Researcher: The target is a bacterial MoaD/ThiS family protein: MRFLLSNPFTKVAGKELELGLSHPVSLRELIGRLPSELVKMIHHGDSISDVELCAHVMFFNKVRLLRLDDFINDDDIVRVMLPPSGG

The starting binder is a nanobody, numbered sequentially along its chain: QVQLQESGGGLVQAGSSLRLACAATGSTSSILVEGWYRQAPGKQRGMVAIIDSAGGTFYADSVKGRFTISRDNAKNTVYLQMNSLKPEDTATYYCHALKISDDDNDNDAYNYWGQGTQVTVSS

In silico complex, binder last:
């Protein structure tokens, strides 16, 4: 599976991360496999809910926002960005 | 590319209901996420509710059970039904739309904002 990153995450992990999966895994588990510097930008606590996650980072595909308990397949692409902030 | 126009704001008493509408025009077919954000004086703009193109919804904890986001695809319009309004809900409410690149090697994103509509809830 591939994570496509946007700023500011690209500064710590580049534009893309690739992870090989032998079976579908939850987004929650996949986040725990990311480089520690990226995880620190995503998590602002020990345990997070889908709502708290959306306050800090959005995970999505071309169709929908992803939830922590959604299963990710090896051929999936997950996009990562900050929530929109207005001026 | 995308123009957003909010309507339905106003001054109401606590416990009242309001329905906000956000009409989208322009290149709307590739909008992935739409939502409502609010900003009170001296605060940062915060998420209220969002809806994705698959109909999945997310709500801030402070509005869950009171506010409902919905979309009418035929009208390209997103609604926020606000029930049991509290003085703490007083803010400028902004409509937002997100478009993303169709390229699987690119994570470019395009954010569009409305001008905002004022909601004031008196005690």
């Amino acid at each position: 599976m591939r994570f496509l990153l946007s700023n500011p995450f690209t500064k710590v992990a580049g534009k893309e991360l690739e992870l090989g999966l032998s079976h579908p895994v939850s987004l929650r588990e996949l986040i725990g496999r990311l480089p520690s510097e990226l995880v620190k930008m995503i998590h602002h606590g020990d345990s997070i809910s889908d709502v708290e996650l959306c306050a800090h980072v959005m995970f999505f595909n071309k169709v929908r926002l992803l939830r922590l308990d959604d299963f990710i397949n090896d051929d999936d692409i997950v996009r990562v960005m900050l929530p929109p902030s207005g001026g | 590319q995308v123009q957003l126009q909010e309507s339905g704001g106003g001054l109401v008493q606590a416990g009242s209901s309001l329905r906000l509408a956000c009409a989208a025009t322009g290149s709307t077919s590739s909008i992935l996420v739409e939502g409502w954000y609010r900003q009170a004086p001296g605060k940062q703009r915060g998420m209220v509710a969002i809806i994705d193109s698959a109909g999945g919804t997310f709500y801030a904890d402070s509005v869950k059970g009171r506010f409902t986001i919905s979309r009418d695809n035929a009208k390209n319009t997103v609604y926020l039904q606000m029930n049991s309004l509290k003085p703490e809900d007083t803010a400028t409410y902004y409509c937002h739309a997100l478009k993303i690149s169709d390229d699987d090697n690119d994570n470019d994103a395009y954010n569009y904002w409305g001008q905002g509509t004022q909601v004031t809830v008196s005690s």

Where do they meet?

Modeller: The structures and binding changes here are all predictions, with nothing measured. The nanobody's CDR1 and CDR2 cover the target's F60 to R67 stretch. CDR3 runs along the target's R2, L4 and R79 to M81, while framework residues meet target P84. The best design so far serves as each round's template.

Researcher: How does D52Y, in the binder's CDR2, change binding?

Modeller: It is predicted to erode binding severely. D52 lies against target R64 and hydrogen-bonds to the backbone of target L65. With tyrosine, no reliable complex emerges, perhaps because a bulky, neutral ring cannot stand in for a small acid.

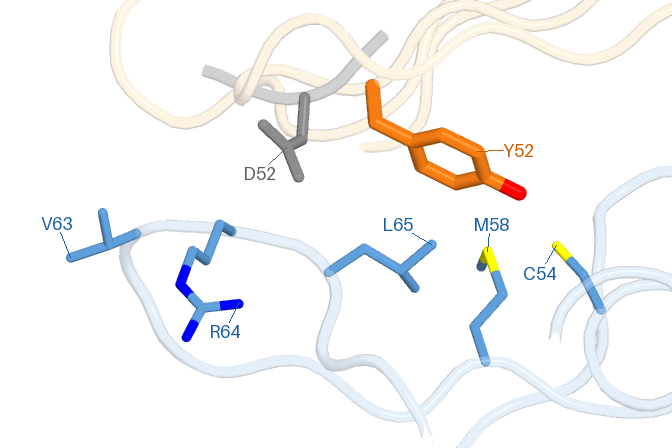
D52Y near target V63, R64 and L65, with the old side chain gray, the new one orange and target residues blue. In every panel, a dashed line is a polar contact in that particular model; the discussion ignores those that don't recur across predictions.

Researcher: Is L32M+D52K stronger, weaker or unchanged?

Modeller: Much weaker in the prediction, and again the placement is uncertain. In the template, CDR1's L32 rests on target F60, K62 and V63. Lysine at 52 would bring positive charge beside target R64, but the methionine may also contribute.

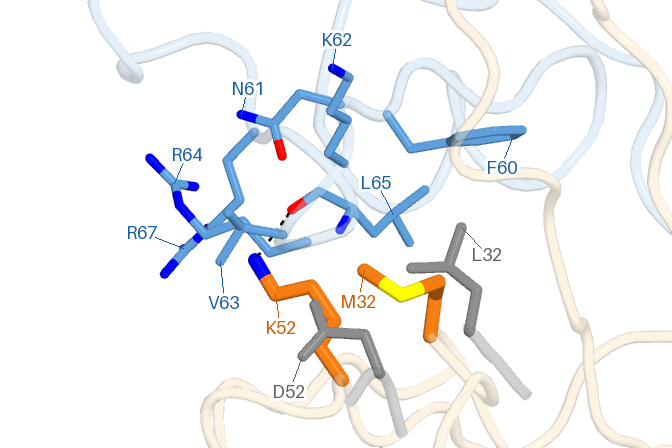
L32M+D52K with target F60 to L65 and R67.

Researcher: Is binding preserved with D52E+N107W?

Modeller: No, it is expected to fall. E52 keeps the hydrogen bond to target L65 and adds a salt bridge to R67, but leaves R64. In CDR3, tryptophan reaches target F60, N61 and K62 while giving up N107's hydrogen bonds to the target backbone at L4 and V80. Either substitution could be responsible.

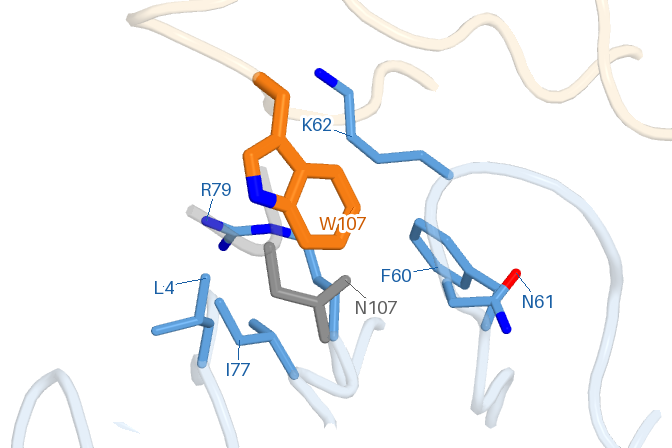
N107W near target L4, F60, K62 and R79, with the old binder overlaid on the new pose.

Researcher: Does D102E tighten or loosen binding?

Modeller: Seemingly neither, as modelled. This CDR3 residue hydrogen-bonds to target K62 through its backbone, which either acid can do. The starting design remains the template.

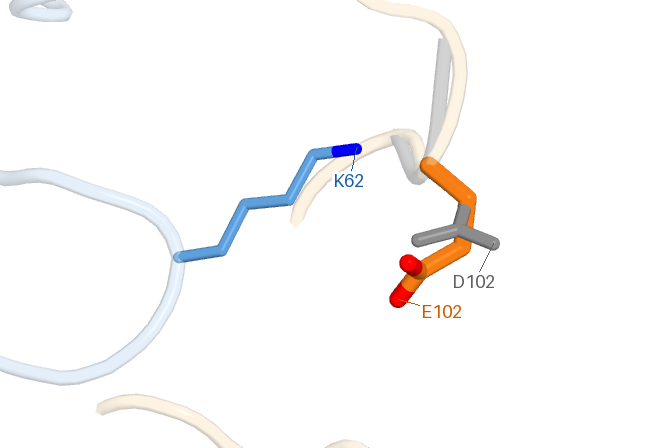
D102E beside target K62.

Researcher: Is Y110E a stronger or weaker binder than the template?

Modeller: Stronger, by prediction, so it becomes the template. Neither residue at this CDR3 position touches the target steadily, and binder I100 loses contact with target R79, so contacts don't explain the gain. Extra negative charge may suit a site rich in arginine and lysine.

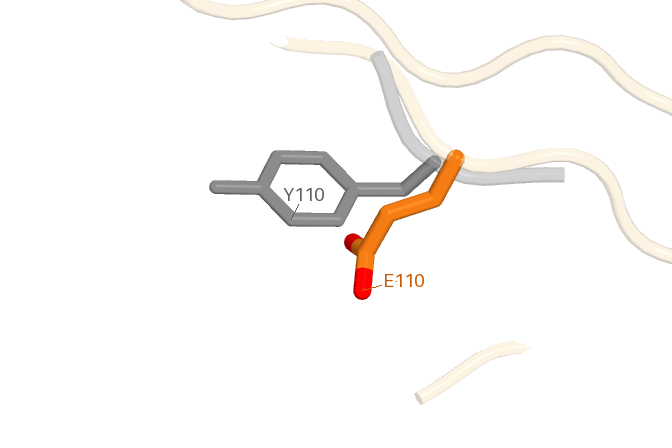
Y110E, with no target residue close enough to draw.

Researcher: What does D104K do to binding?

Modeller: It erodes predicted binding. This CDR3 position keeps its backbone hydrogen bond to target R2 and its contact with I77, but the salt bridge to target K62 disappears. Reversing the charge probably turns attraction into repulsion.

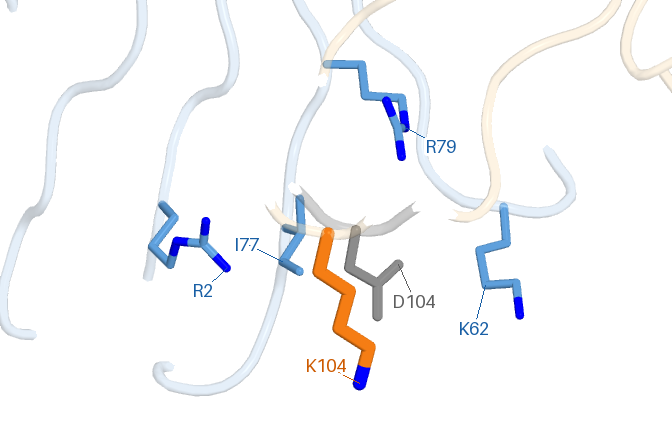
D104K among target R2, K62, I77 and R79.

Researcher: How would you class S30N+T57E: stronger, weaker or no change?

Modeller: A stronger binder in the model, and both substitutions join Y110E in the template. Position 30 in CDR1 has no steady target contact either way, and position 57 in CDR2 keeps its backbone hydrogen bond to target R67. An acid near that arginine could help, but the contacts show no cause and neither substitution appears alone.

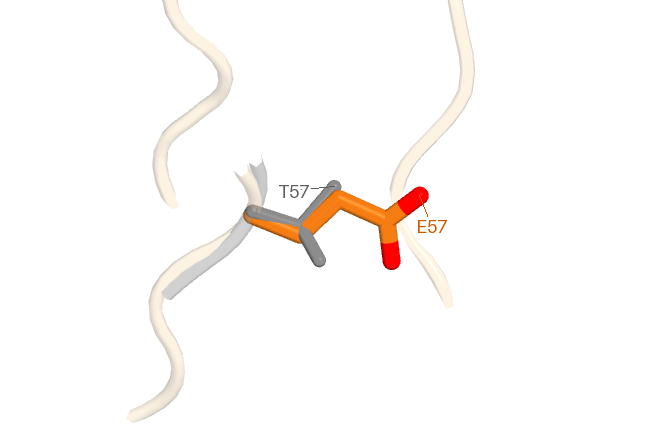
T57E, with no target residue near enough to be shown.

Researcher: Is binding preserved with S101D+N111R, both in CDR3?

Modeller: No, the predicted binding is reduced. D101 keeps its backbone hydrogen bond to target R79 and adds a salt bridge there. N111 only grazes target P84, whereas arginine hydrogen-bonds to the backbone of target L82. Binder N105, however, loses its hydrogen bond to target R2. New polar contacts evidently don't guarantee a gain.

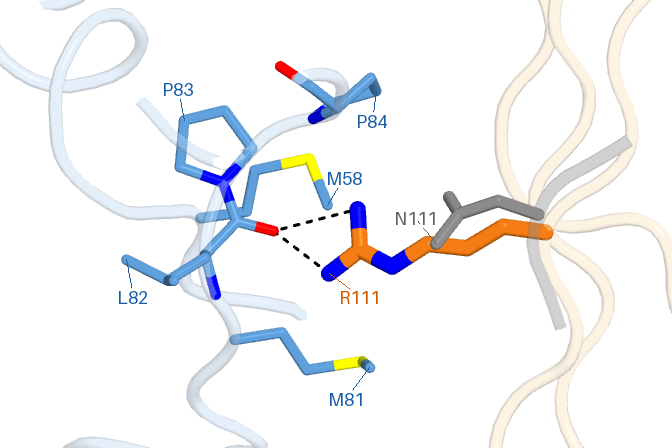
N111R near target M81, L82 and P84.

Researcher: With V33I+I100V, is binding tightened or loosened?

Modeller: Loosened, by the look of the prediction. In CDR1, residue 33 trades target L65 for M58. In CDR3, the shorter valine keeps target F60 but no longer reaches K62, and binder F58 also leaves target C54. Poorer packing is a plausible cause, though the two substitutions can't be separated.

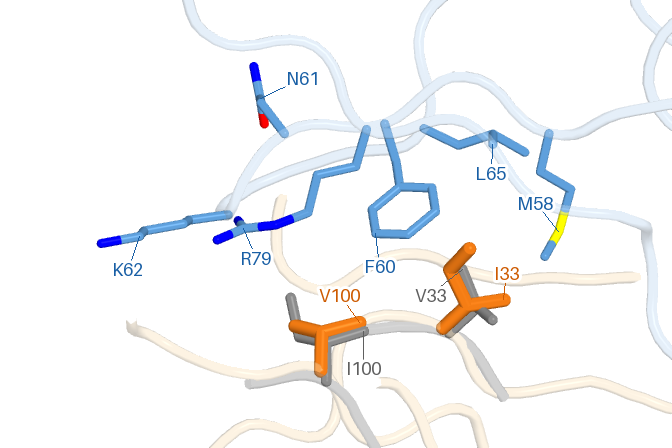
V33I+I100V with target M58, F60, K62 and L65.

Researcher: Is D52L+H96L stronger or weaker than the template?

Modeller: Far weaker, as computed, and the binder shifts position. L52 meets target C54 instead of R64 and L65, and its side chain cannot hydrogen-bond. At the base of CDR3, L96 loses the histidine's contact with target P84. Binder S53's hydrogen bond to target V63 goes too, suggesting that CDR2 has slipped.

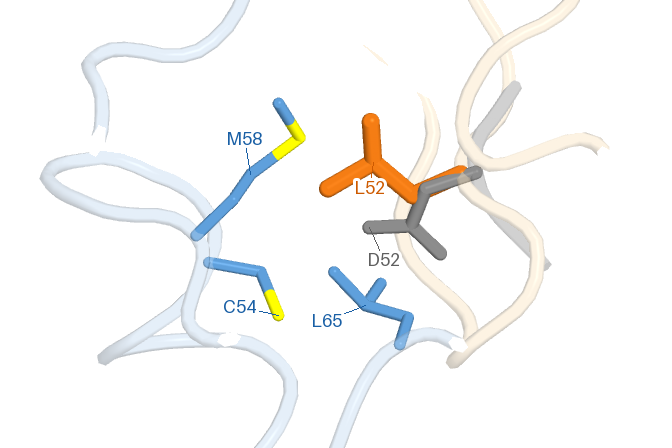
D52L near target C54, M58 and L65, with the old binder laid over the new pose.

Researcher: How does L32G affect binding?

Modeller: It is expected to erode binding sharply. The template's leucine nestles against target F60, V63 and R64, while glycine only brushes V63. Binder V33, L98 and I100 lose contacts as well, so the leucine probably both fills a hydrophobic patch and steadies the surrounding interface.

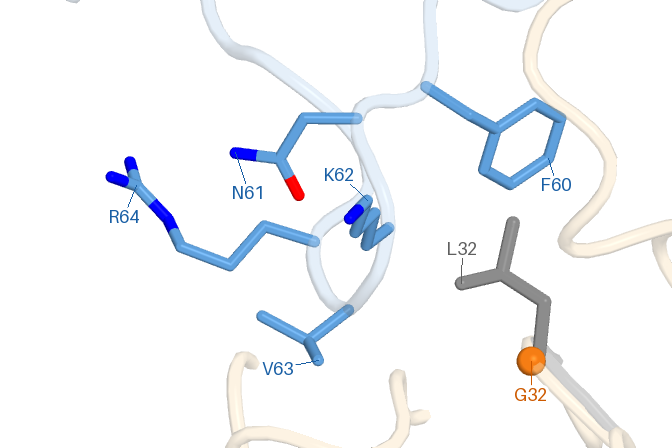
L32G facing target F60, V63 and R64.

Researcher: Stronger, weaker or no change for V33S+A109L?

Modeller: A weaker binder, in the prediction. Serine at 33 touches target F60 instead of L65, and binder L32 loses target V63 and R64. In CDR3, residue 109 meets target M81 as either alanine or leucine. The disturbance around CDR1 may be the cost, but neither substitution is isolated.

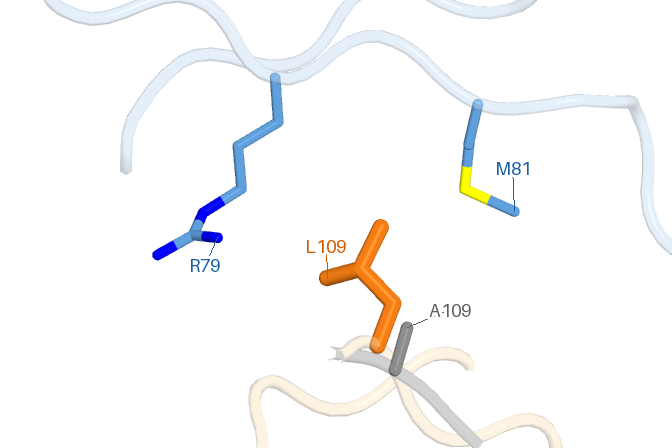
A109L beside target R79 and M81.

Researcher: Does the D52T variant preserve binding?

Modeller: No, predicted binding drops steeply, and the complex has no dependable arrangement. Threonine is small and polar, but it is also branched and uncharged. Those features may keep it from replacing the aspartate at target R64 and L65.

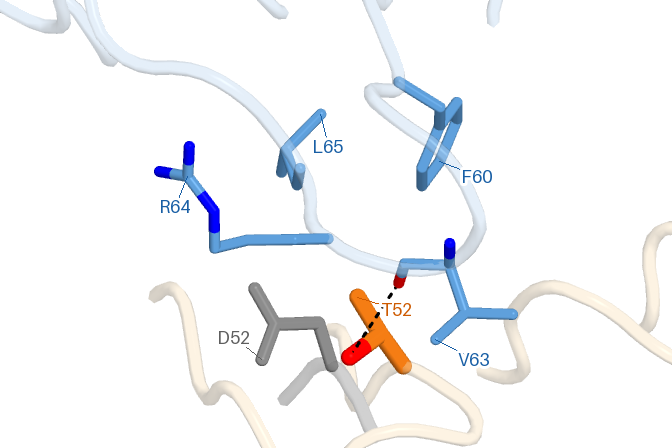
D52T near target V63, R64 and L65.

Researcher: Does V33I+D106V tighten binding or loosen it?

Modeller: Apparently neither, in the model, so the template stays. I33 now touches both M58 and L65 on the target. In CDR3, D106 only skims target L4 and R79, whereas valine settles against L4, L5, S6 and R79. Binder D104 loses its backbone hydrogen bond to target R2, which may offset the added packing.

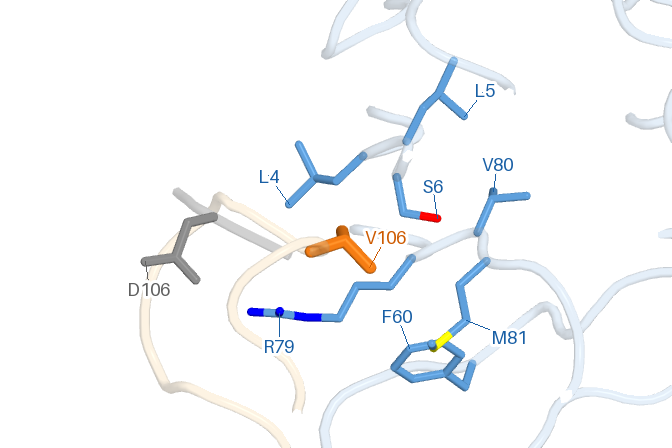
D106V near target L4, L5, S6 and R79, with the old binder superposed on the new pose.

Researcher: Is D52N stronger or weaker than the template?

Modeller: It is predicted to be much weaker. Asparagine keeps the contact with target R64 and the hydrogen bond to L65, yet binder A54 loses target V63 and R64, and binder V33 loses target L65. Since the shape hardly changes, the aspartate's charge probably matters. That fits the rest of the series, where the acid-keeping D52E+N107W suffers least.

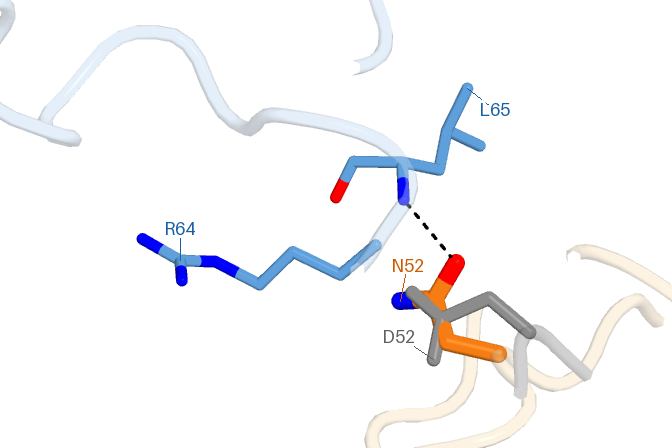
D52N beside target R64 and L65.

Researcher: What does S29F do to binding?

Modeller: It leaves predicted binding about as it is. Neither serine nor phenylalanine at this CDR1 position has a steady target contact, so the ring seems to have nothing to engage. It is not carried forward.

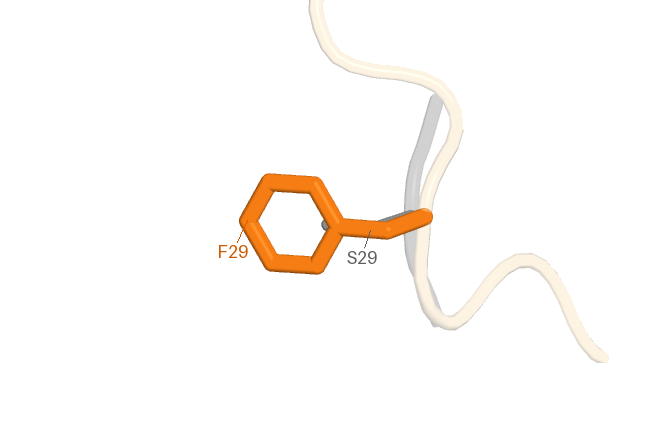
S29F, with no target residue close enough to appear.

Researcher: Which design is best overall?

Modeller: The one carrying S30N+T57E+Y110E, which is predicted to bind far better than the start, with a confidently modelled interface: QVQLQESGGGLVQAGSSLRLACAATGSTSNILVEGWYRQAPGKQRGMVAIIDSAGGEFYADSVKGRFTISRDNAKNTVYLQMNSLKPEDTATYYCHALKISDDDNDNDAENYWGQGTQVTVSS

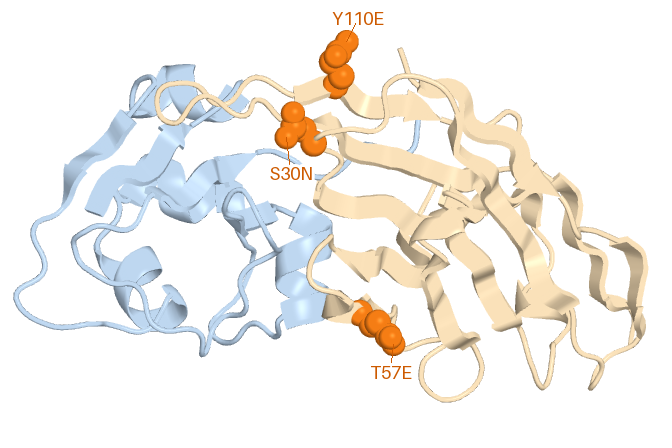
The whole final complex, target pale blue and binder pale orange, with side chains that differ from the start as orange spheres.

Researcher: What does this target want from a binder?

Modeller: The predictions favor aspartate at binder position 52, against target R64 and the L65 backbone, and a hydrophobic leucine at 32, over target F60 and V63. They also favor an acid at 104 to pair with target K62. With less certainty, since the evidence comes from paired substitutions, they support keeping binder N107 for its hydrogen bonds to the target backbone, I100 against target F60 and K62, and H96 against target P84.

The modelled gains come at the margins, with glutamate at binder 110 and the S30N+T57E pair, although an added acid does not always bring one. Binder position 29 tolerates a ring, and 102 takes either acid. The changes to avoid are replacing D52, even with asparagine, stripping the side chain from 32, and putting positive charge at 104.